Designing a nanobody against a SWIM-type domain-containing protein

The target is a SWIM-type domain-containing protein from Gammaproteobacteria, and the sequence used here may be just one domain of it.

Target sequence: MDNDAFRSTYRAVNERFCPYEKSILTNSCGCALARKFCIAEREGVQCSDEAAQTTCLHLLDLLRQQARFALKSTDTQSALPHAKAMRVQVGGLRGIRAALAPEQPVPSHVDDIRATILAAIEAFGSLEQLPFQLVMQQIAAYQGRKRIRRGGK

The binder is a nanobody, a single antibody domain of 125 residues.

Starting design: QVQLVESGGGSVQAGGSLRLSCAASGKTSSIRYWGWFRQAPGKEREGVAALSTVLGDTYYADSVKGRFTVSLDNAKNTVYLQMNSLKPEDTALYYCAAATRYYRFGLTEEEYDYWGQGTQVTVSA

This is the structural model for those sequences.
Amino acid sequence: MDNDAFRSTYRAVNERFCPYEKSILTNSCGCALARKFCIAEREGVQCSDEAAQTTCLHLLDLLRQQARFALKSTDTQSALPHAKAMRVQVGGLRGIRAALAPEQPVPSHVDDIRATILAAIEAFGSLEQLPFQLVMQQIAAYQGRKRIRRGGK
Amino acid sequence: QVQLVESGGGSVQAGGSLRLSCAASGKTSSIRYWGWFRQAPGKEREGVAALSTVLGDTYYADSVKGRFTVSLDNAKNTVYLQMNSLKPEDTALYYCAAATRYYRFGLTEEEYDYWGQGTQVTVSA
Repeated sequence: MDNDAFRSTYRAVNERFCPYEKSILTNSCGCALARKFCIAEREGVQCSDEAAQTTCLHLLDLLRQQARFALKSTDTQSALPHAKAMRVQVGGLRGIRAALAPEQPVPSHVDDIRATILAAIEAFGSLEQLPFQLVMQQIAAYQGRKRIRRGGK
Repeated sequence: QVQLVESGGGSVQAGGSLRLSCAASGKTSSIRYWGWFRQAPGKEREGVAALSTVLGDTYYADSVKGRFTVSLDNAKNTVYLQMNSLKPEDTALYYCAAATRYYRFGLTEEEYDYWGQGTQVTVSA
């Protein structure tokens, strides 16, 4: 693929880039609106709905805000480890699922990000009204499955 | 605005199987999750199994895990409870329930808005 064709296709994907791309490509979660693609052996994920992309971006912004705020009150900066994007993304979704089903064990894999976000909005009224203390506990507890289970061999 | 009708109850010997059905009518598109509950004579009603139509989650009481399976035919608005390896202590009136608000998915009966009349399951030794 020549560079012009690649850049044109990549710009289209960049406009509606899935904010959870890394988590989806590592098979840590999935989404009914995800459209996987490959350009010259480079994998990407596009969101099929603009409003859904906006909602995902908003959620991630709120989670990052809450993570900084919570850590400021106990132990600043040192609790935001190197794989911060995955921790916020997957830990945040796990925290939301824990809040939605408190009688169940927290799922290790979130099969549908869109359905999870919509259920949370219905249950709590808005993303701003999520039980962030509980969600932050799951973000803080998140350990990448490769790092915990494979790196200790 | 949602009506639930259970069927499939009956008598069976221990070790046997039964499949309960619960057909929903009315505003069925509002159903977020389904629950199966049971009440033995003189006991409190207890949760048995639940299924989320939104998230696909299933949840089972410890006493039925591995023996009971909840499933849904979305086209028919019908939830099923497949009960295998039945025991005399499974004898109860079984109720189907539906929640039309996604708040707390689980086996807490207060989170369910609509209830069927129940179907009797009797398991003899």

Numbering runs sequentially along each chain and follows no antibody scheme. The site on the target comprises helical residues from Arg97 to Leu100 and from Ala115 to Phe124, together with the loop from Ala101 to Gln104. The nanobody meets it with its three binding loops, CDR1, CDR2 and CDR3.

All structures and effects described here come from computation, not from experiment. Each step mutates the best design so far, called the reference, and is compared with it.

The first step changes the binder's alanine 99 to proline and arginine 104 to lysine, both in CDR3. The verdict on this pair is greatly reduced predicted binding. In the reference, binder Ala99 has no steady contact, while Arg104 rests against target Pro102. The variant cannot be placed on the target with confidence. Proline restricts the backbone and lysine lacks arginine's flat guanidinium group, so either could matter.

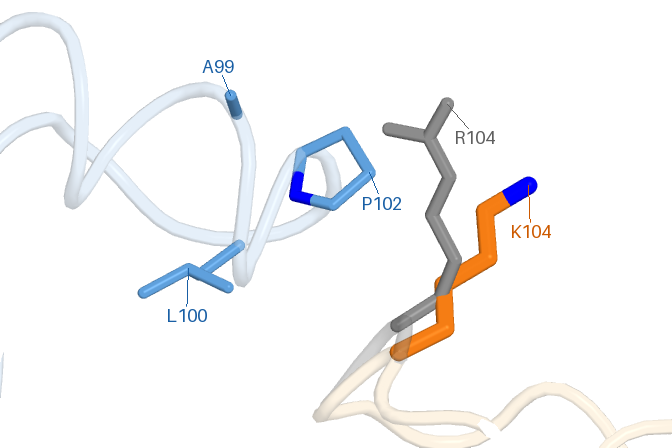
Arginine 104 to lysine, overlaid on the reference pose near target Ala99, Leu100 and Pro102, with the old side chain gray, the new one orange and target residues blue. Throughout, dashed lines are the polar contacts of just the one model drawn; the text follows the consensus of the predictions, so the two can differ.

Next come tyrosine 103 to arginine and phenylalanine 105 to arginine, also in CDR3. The model suggests that they leave affinity far lower than before. In the reference, Tyr103 lies against target Ala123. Phe105 sits on target Ala101 and Gln104, and its backbone hydrogen-bonds to that of target Leu100. Trading both rings for charges gives no reliable pose, and this step cannot divide the blame.

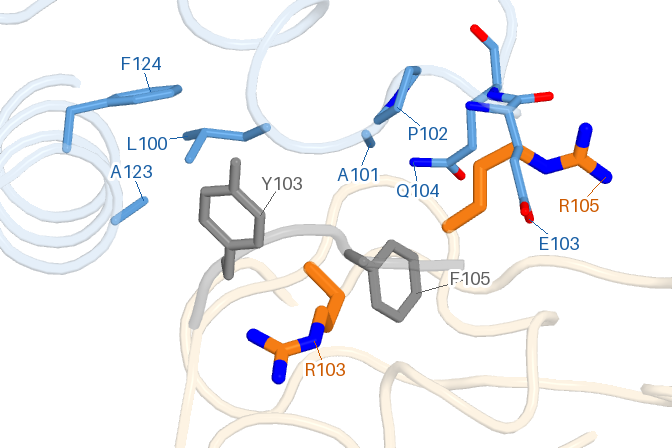
Tyrosine 103 to arginine and phenylalanine 105 to arginine, overlaid on the reference pose beside target Leu100 to Gln104, Ala123 and Phe124.

With tyrosine 59 to phenylalanine in CDR2 and tyrosine 102 to aspartate in CDR3, the binder is predicted to grip the target much worse. Tyr59 normally touches target Glu103 and Gln104 and hydrogen-bonds to the Glu103 backbone, while Tyr102 covers target Leu100, Ala119 and Glu122. The variant has no dependable pose. Phenylalanine lacks the hydrogen-bonding hydroxyl, and aspartate would bring negative charge to a partly nonpolar, partly acidic patch. Either may be responsible.

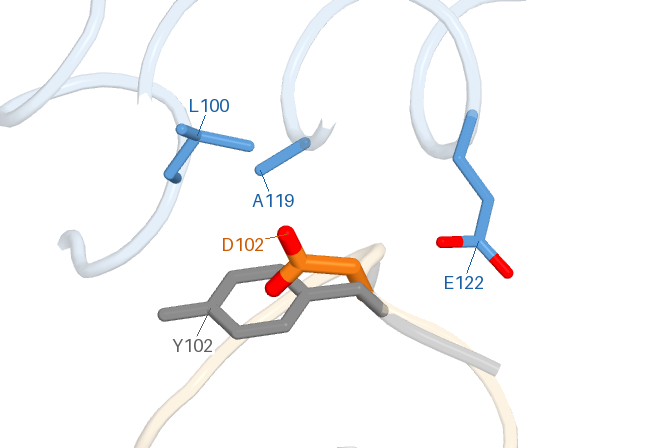
Tyrosine 102 to aspartate, overlaid on the reference pose with target Leu100, Ala119 and Glu122.

Changing leucine 55 to phenylalanine in CDR2 and phenylalanine 105 to methionine gives a variant expected to associate less readily than the reference. Leu55 fits against target Arg97, Ala115 and Thr116, and Phe105 against the target's loop. Both replacements are hydrophobic, yet the pose becomes uncertain, which suggests that shape matters at one or both positions.

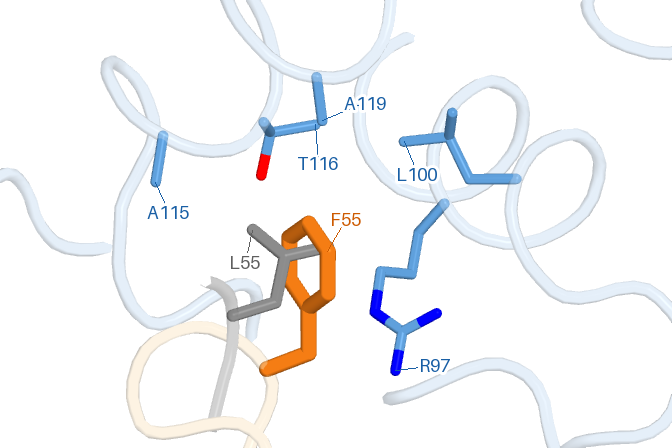
Leucine 55 to phenylalanine, with target Arg97, Leu100, Ala115, Thr116 and Ala119.

Now arginine 104 to lysine is tested alone. The computed verdict is reduced binding, and again no trustworthy pose emerges. Lysine keeps the positive charge, so arginine's contribution beside target Pro102 probably depends on its reach or its flat end. The loss is smaller than in the first step, hinting that the proline added a cost there.

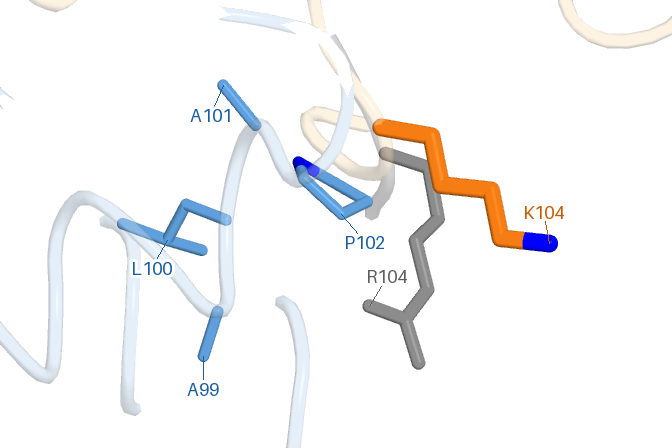
Arginine 104 to lysine, with target Ala99, Leu100, Ala101 and Pro102.

Tyrosine 103 to arginine is also tested alone. The model puts affinity far higher than before, and this variant becomes the reference. Where tyrosine lay against target Ala123, arginine only grazes Leu100 and Ala123. The new contacts belong to its neighbors: binder Arg101 now rests on target Glu122 and hydrogen-bonds to its backbone, and the backbone of Tyr102 also bonds to Glu122. The mutation seems to let CDR3 settle better against the helix. In hindsight, Arg105 is the likely cause of the loss in the second step.

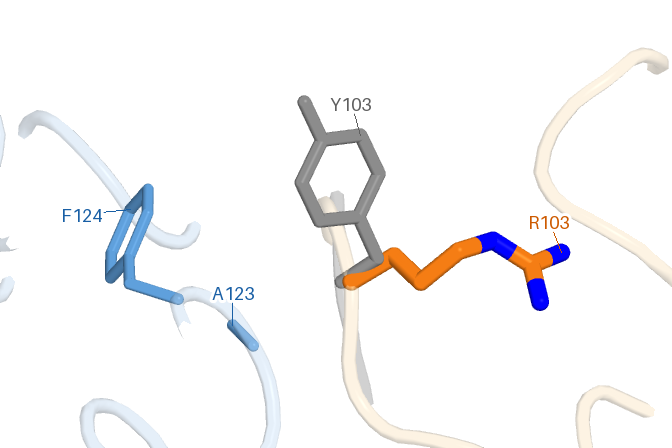
Tyrosine 103 to arginine, with target Ala123 and Phe124.

With alanine 99 to proline on this new reference, the binder's modelled grip is much worse. Neither residue makes steady contact with the target, so contacts do not explain the result. Proline may fit poorly among the surrounding binder residues at the base of CDR3. The reference keeps its alanine.

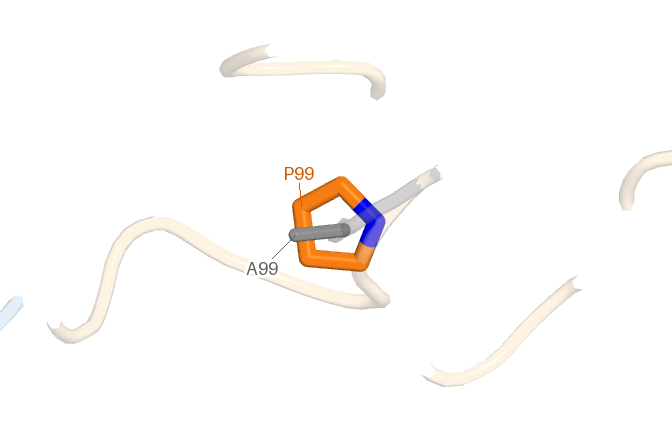
Alanine 99 to proline in the binder, with no target residue close enough to draw.

Mutating threonine 108 to asparagine in CDR3 is predicted to make association much less favorable. Thr108 hydrogen-bonds to target Glu103, whereas Asn108 bonds to target Tyr10 in a shifted pose. The backbone bond from binder Leu107 to Glu103 disappears too. Threonine's short, branched side chain apparently helps hold this end of CDR3 on the target's loop.

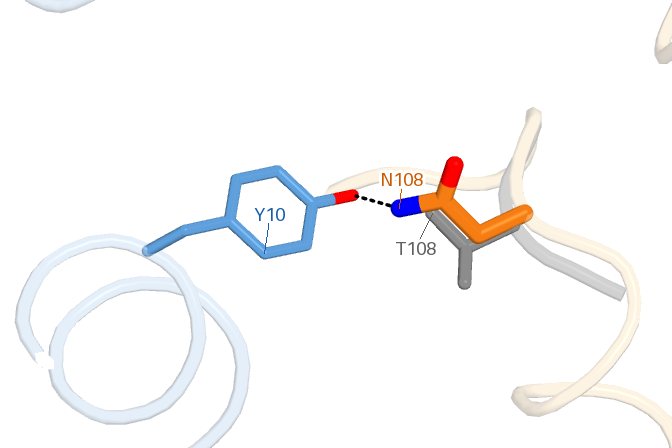
Threonine 108 to asparagine near target Tyr10, with the old binder overlaid on the new pose.

The next step combines arginine 32 to alanine in CDR1 with arginine 104 to tryptophan. The verdict is a large fall in predicted binding. Arg32 lies against target Glu122 and forms a salt bridge with it, which alanine cannot do. Tryptophan puts a bulky ring where Arg104 meets target Pro102. No convincing pose remains, and the two effects cannot be separated.

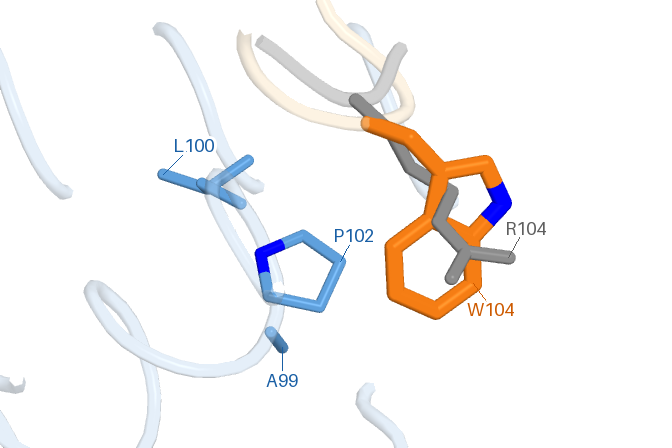
Arginine 104 to tryptophan, overlaid on the reference pose with target Ala99, Leu100 and Pro102.

For arginine 101 to glutamate in CDR3, the model suggests far lower affinity. Arg101 has been touching target Glu122 and bonding to its backbone, and the variant has no settled pose. Glutamate cannot donate that hydrogen bond and probably repels the acidic target residue.

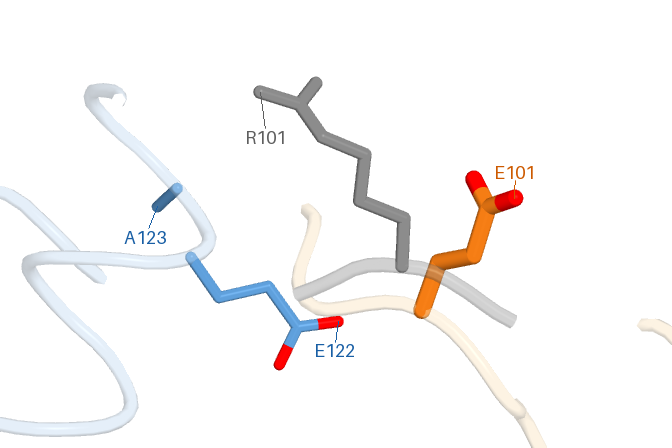
Arginine 101 to glutamate, with target Glu122 and Ala123.

With arginine 32 to asparagine, the binder is expected to hold the target much less well. Asparagine is polar but short and neutral, so it cannot reproduce the salt bridge to target Glu122, and the model finds no secure placement. This single mutation supports the idea that position 32 needs a long, positive side chain.

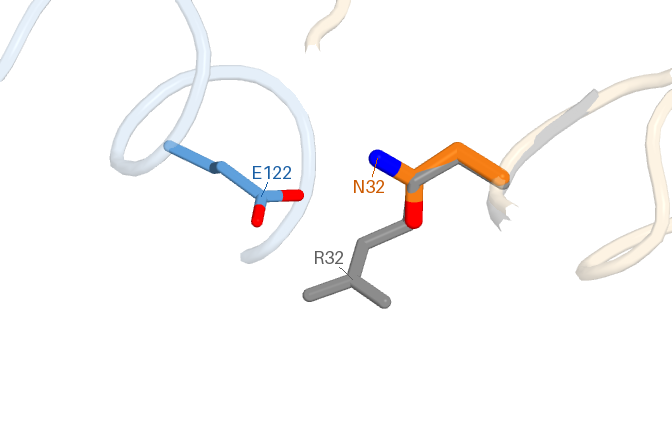
Arginine 32 to asparagine, overlaid on the reference pose with target Glu122.

Tyrosine 59 to arginine gives a variant predicted to associate far less readily. A positive charge near target Glu103 might look attractive, but Tyr59 bonds to that residue's backbone and lays its ring against Glu103 and Gln104. With arginine the pose is unresolved, perhaps because a flexible chain cannot replace a rigid ring tipped with a hydroxyl.

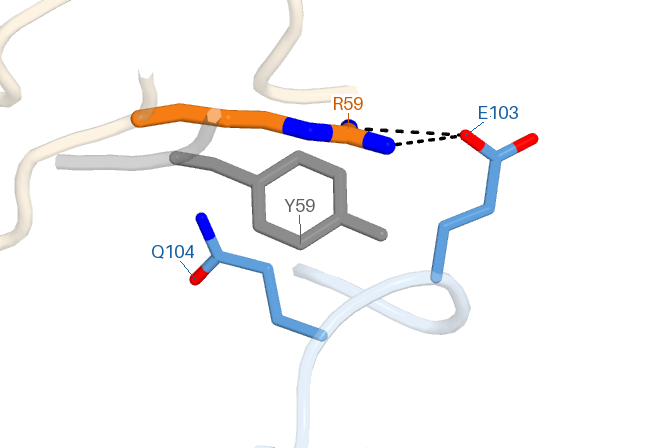
Tyrosine 59 to arginine, with target Glu103 and Gln104.

Tryptophan 34 to methionine in CDR1 is now paired with alanine 99 to proline. The computed verdict is improved binding, and both mutations enter the reference. Neither position touches the target steadily, before or after, so contacts offer no explanation. Since the proline alone was strongly unfavorable on the same reference, Met34 changes the outcome, perhaps by making room inside the binder. Methionine is not tested alone, so we cannot say whether the proline contributes.

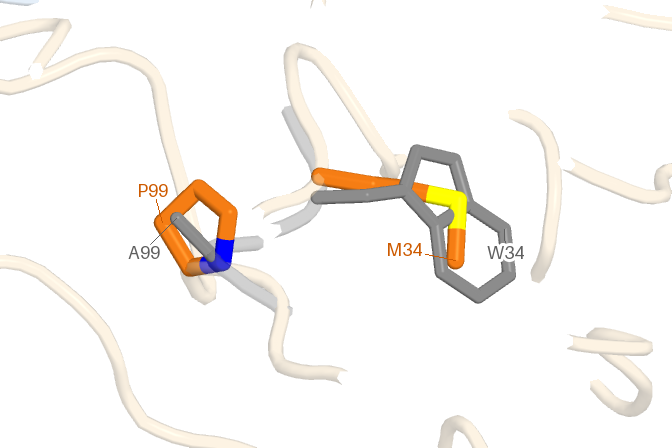
Tryptophan 34 to methionine and alanine 99 to proline in the binder, with no target residue close enough to draw.

Reverting arginine 103 to tyrosine leaves modelled affinity far lower than before. Arg103 only brushes target Leu100 and Ala123, yet restoring the ring leaves no credible pose. This agrees with an indirect role for arginine in arranging CDR3, and it stays in the reference.

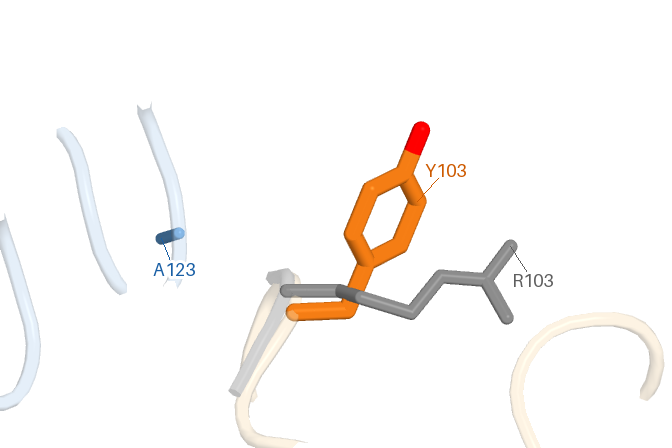
Arginine 103 to tyrosine, with target Ala123.

With tyrosine 59 to lysine and glycine 106 to aspartate in CDR3, the predicted grip is much worse. In the reference, Tyr59 bonds to target Glu103 and Gly106 lightly touches it. The variant takes a different pose, in which neither new residue has a steady contact. Losing the tyrosine could account for this, as could placing an acid beside Glu103.

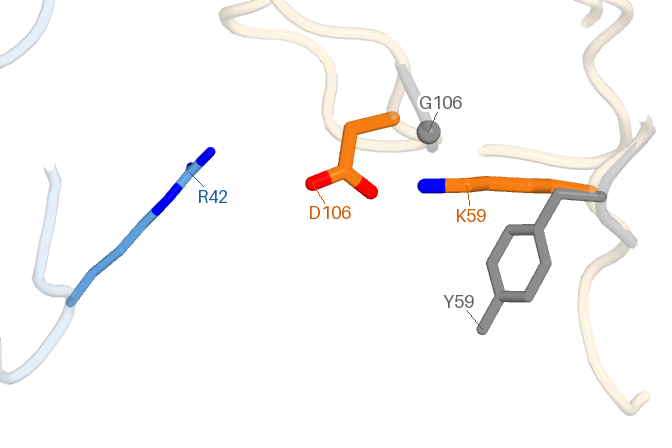
Tyrosine 59 to lysine and glycine 106 to aspartate, with target Arg42 and the old binder overlaid on the new pose.

Changing phenylalanine 105 to leucine is expected to make the binder associate much less readily. Leucine keeps the backbone bond to target Leu100 and the contact with Ala101, but no longer reaches Gln104. Binder Tyr102 gains a backbone bond with target Ala123, while Tyr59 loses its bond to Glu103. The larger ring seems to support the whole arrangement along the target's loop.

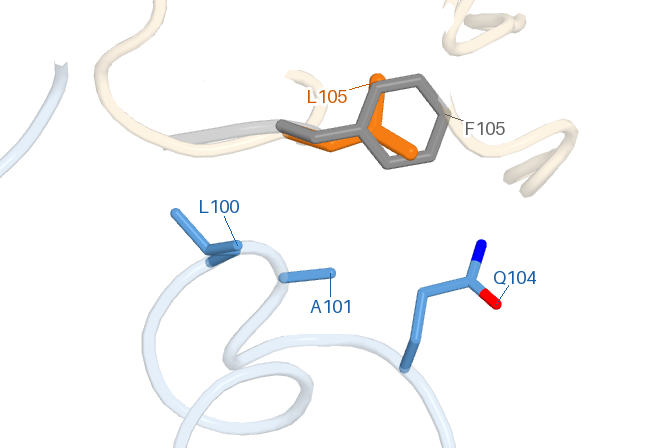
Phenylalanine 105 to leucine, with target Leu100, Ala101 and Gln104.

The best design overall carries tryptophan 34 to methionine, alanine 99 to proline and tyrosine 103 to arginine. It is predicted to bind far better than the starting design, although its modelled interface is only moderately confident.

Final design: QVQLVESGGGSVQAGGSLRLSCAASGKTSSIRYMGWFRQAPGKEREGVAALSTVLGDTYYADSVKGRFTVSLDNAKNTVYLQMNSLKPEDTALYYCAAPTRYRRFGLTEEEYDYWGQGTQVTVSA

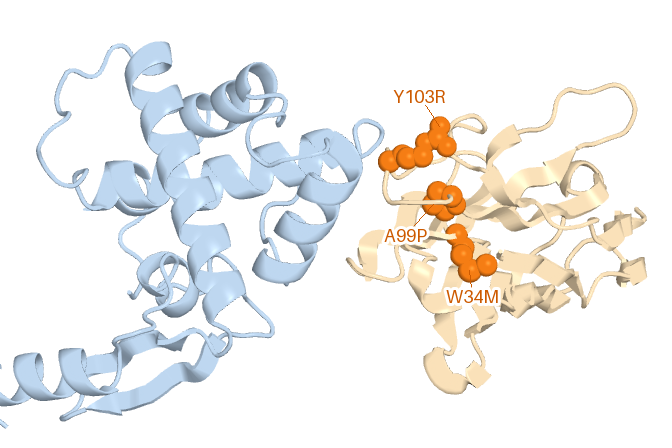
The whole final complex, with the target pale blue, the binder pale orange and side chains that differ from the start as orange spheres.

What does this target want from a binder? Around target Glu122, the predictions favor long, positive side chains at binder positions 32 and 101. Along the target's loop they favor Tyr59 and Thr108 for hydrogen bonds to Glu103, the ring of Phe105 against Ala101 and Gln104, and Arg104 against Pro102 and Phe124. Binder Tyr102 and Leu55 supply packing on the helices, and Asp57 forms a salt bridge with target Arg97, though none of these three is tested alone.

Away from the main contacts, the predictions favor arginine over tyrosine at binder position 103, and accept Pro99 only alongside Met34. They argue against acidic or short neutral replacements for the arginines facing Glu122, and against a positive side chain at position 59. Even conservative substitutions at positions 104, 105 and 108 are disfavored, which suggests that this site needs matching shape as well as matching chemistry.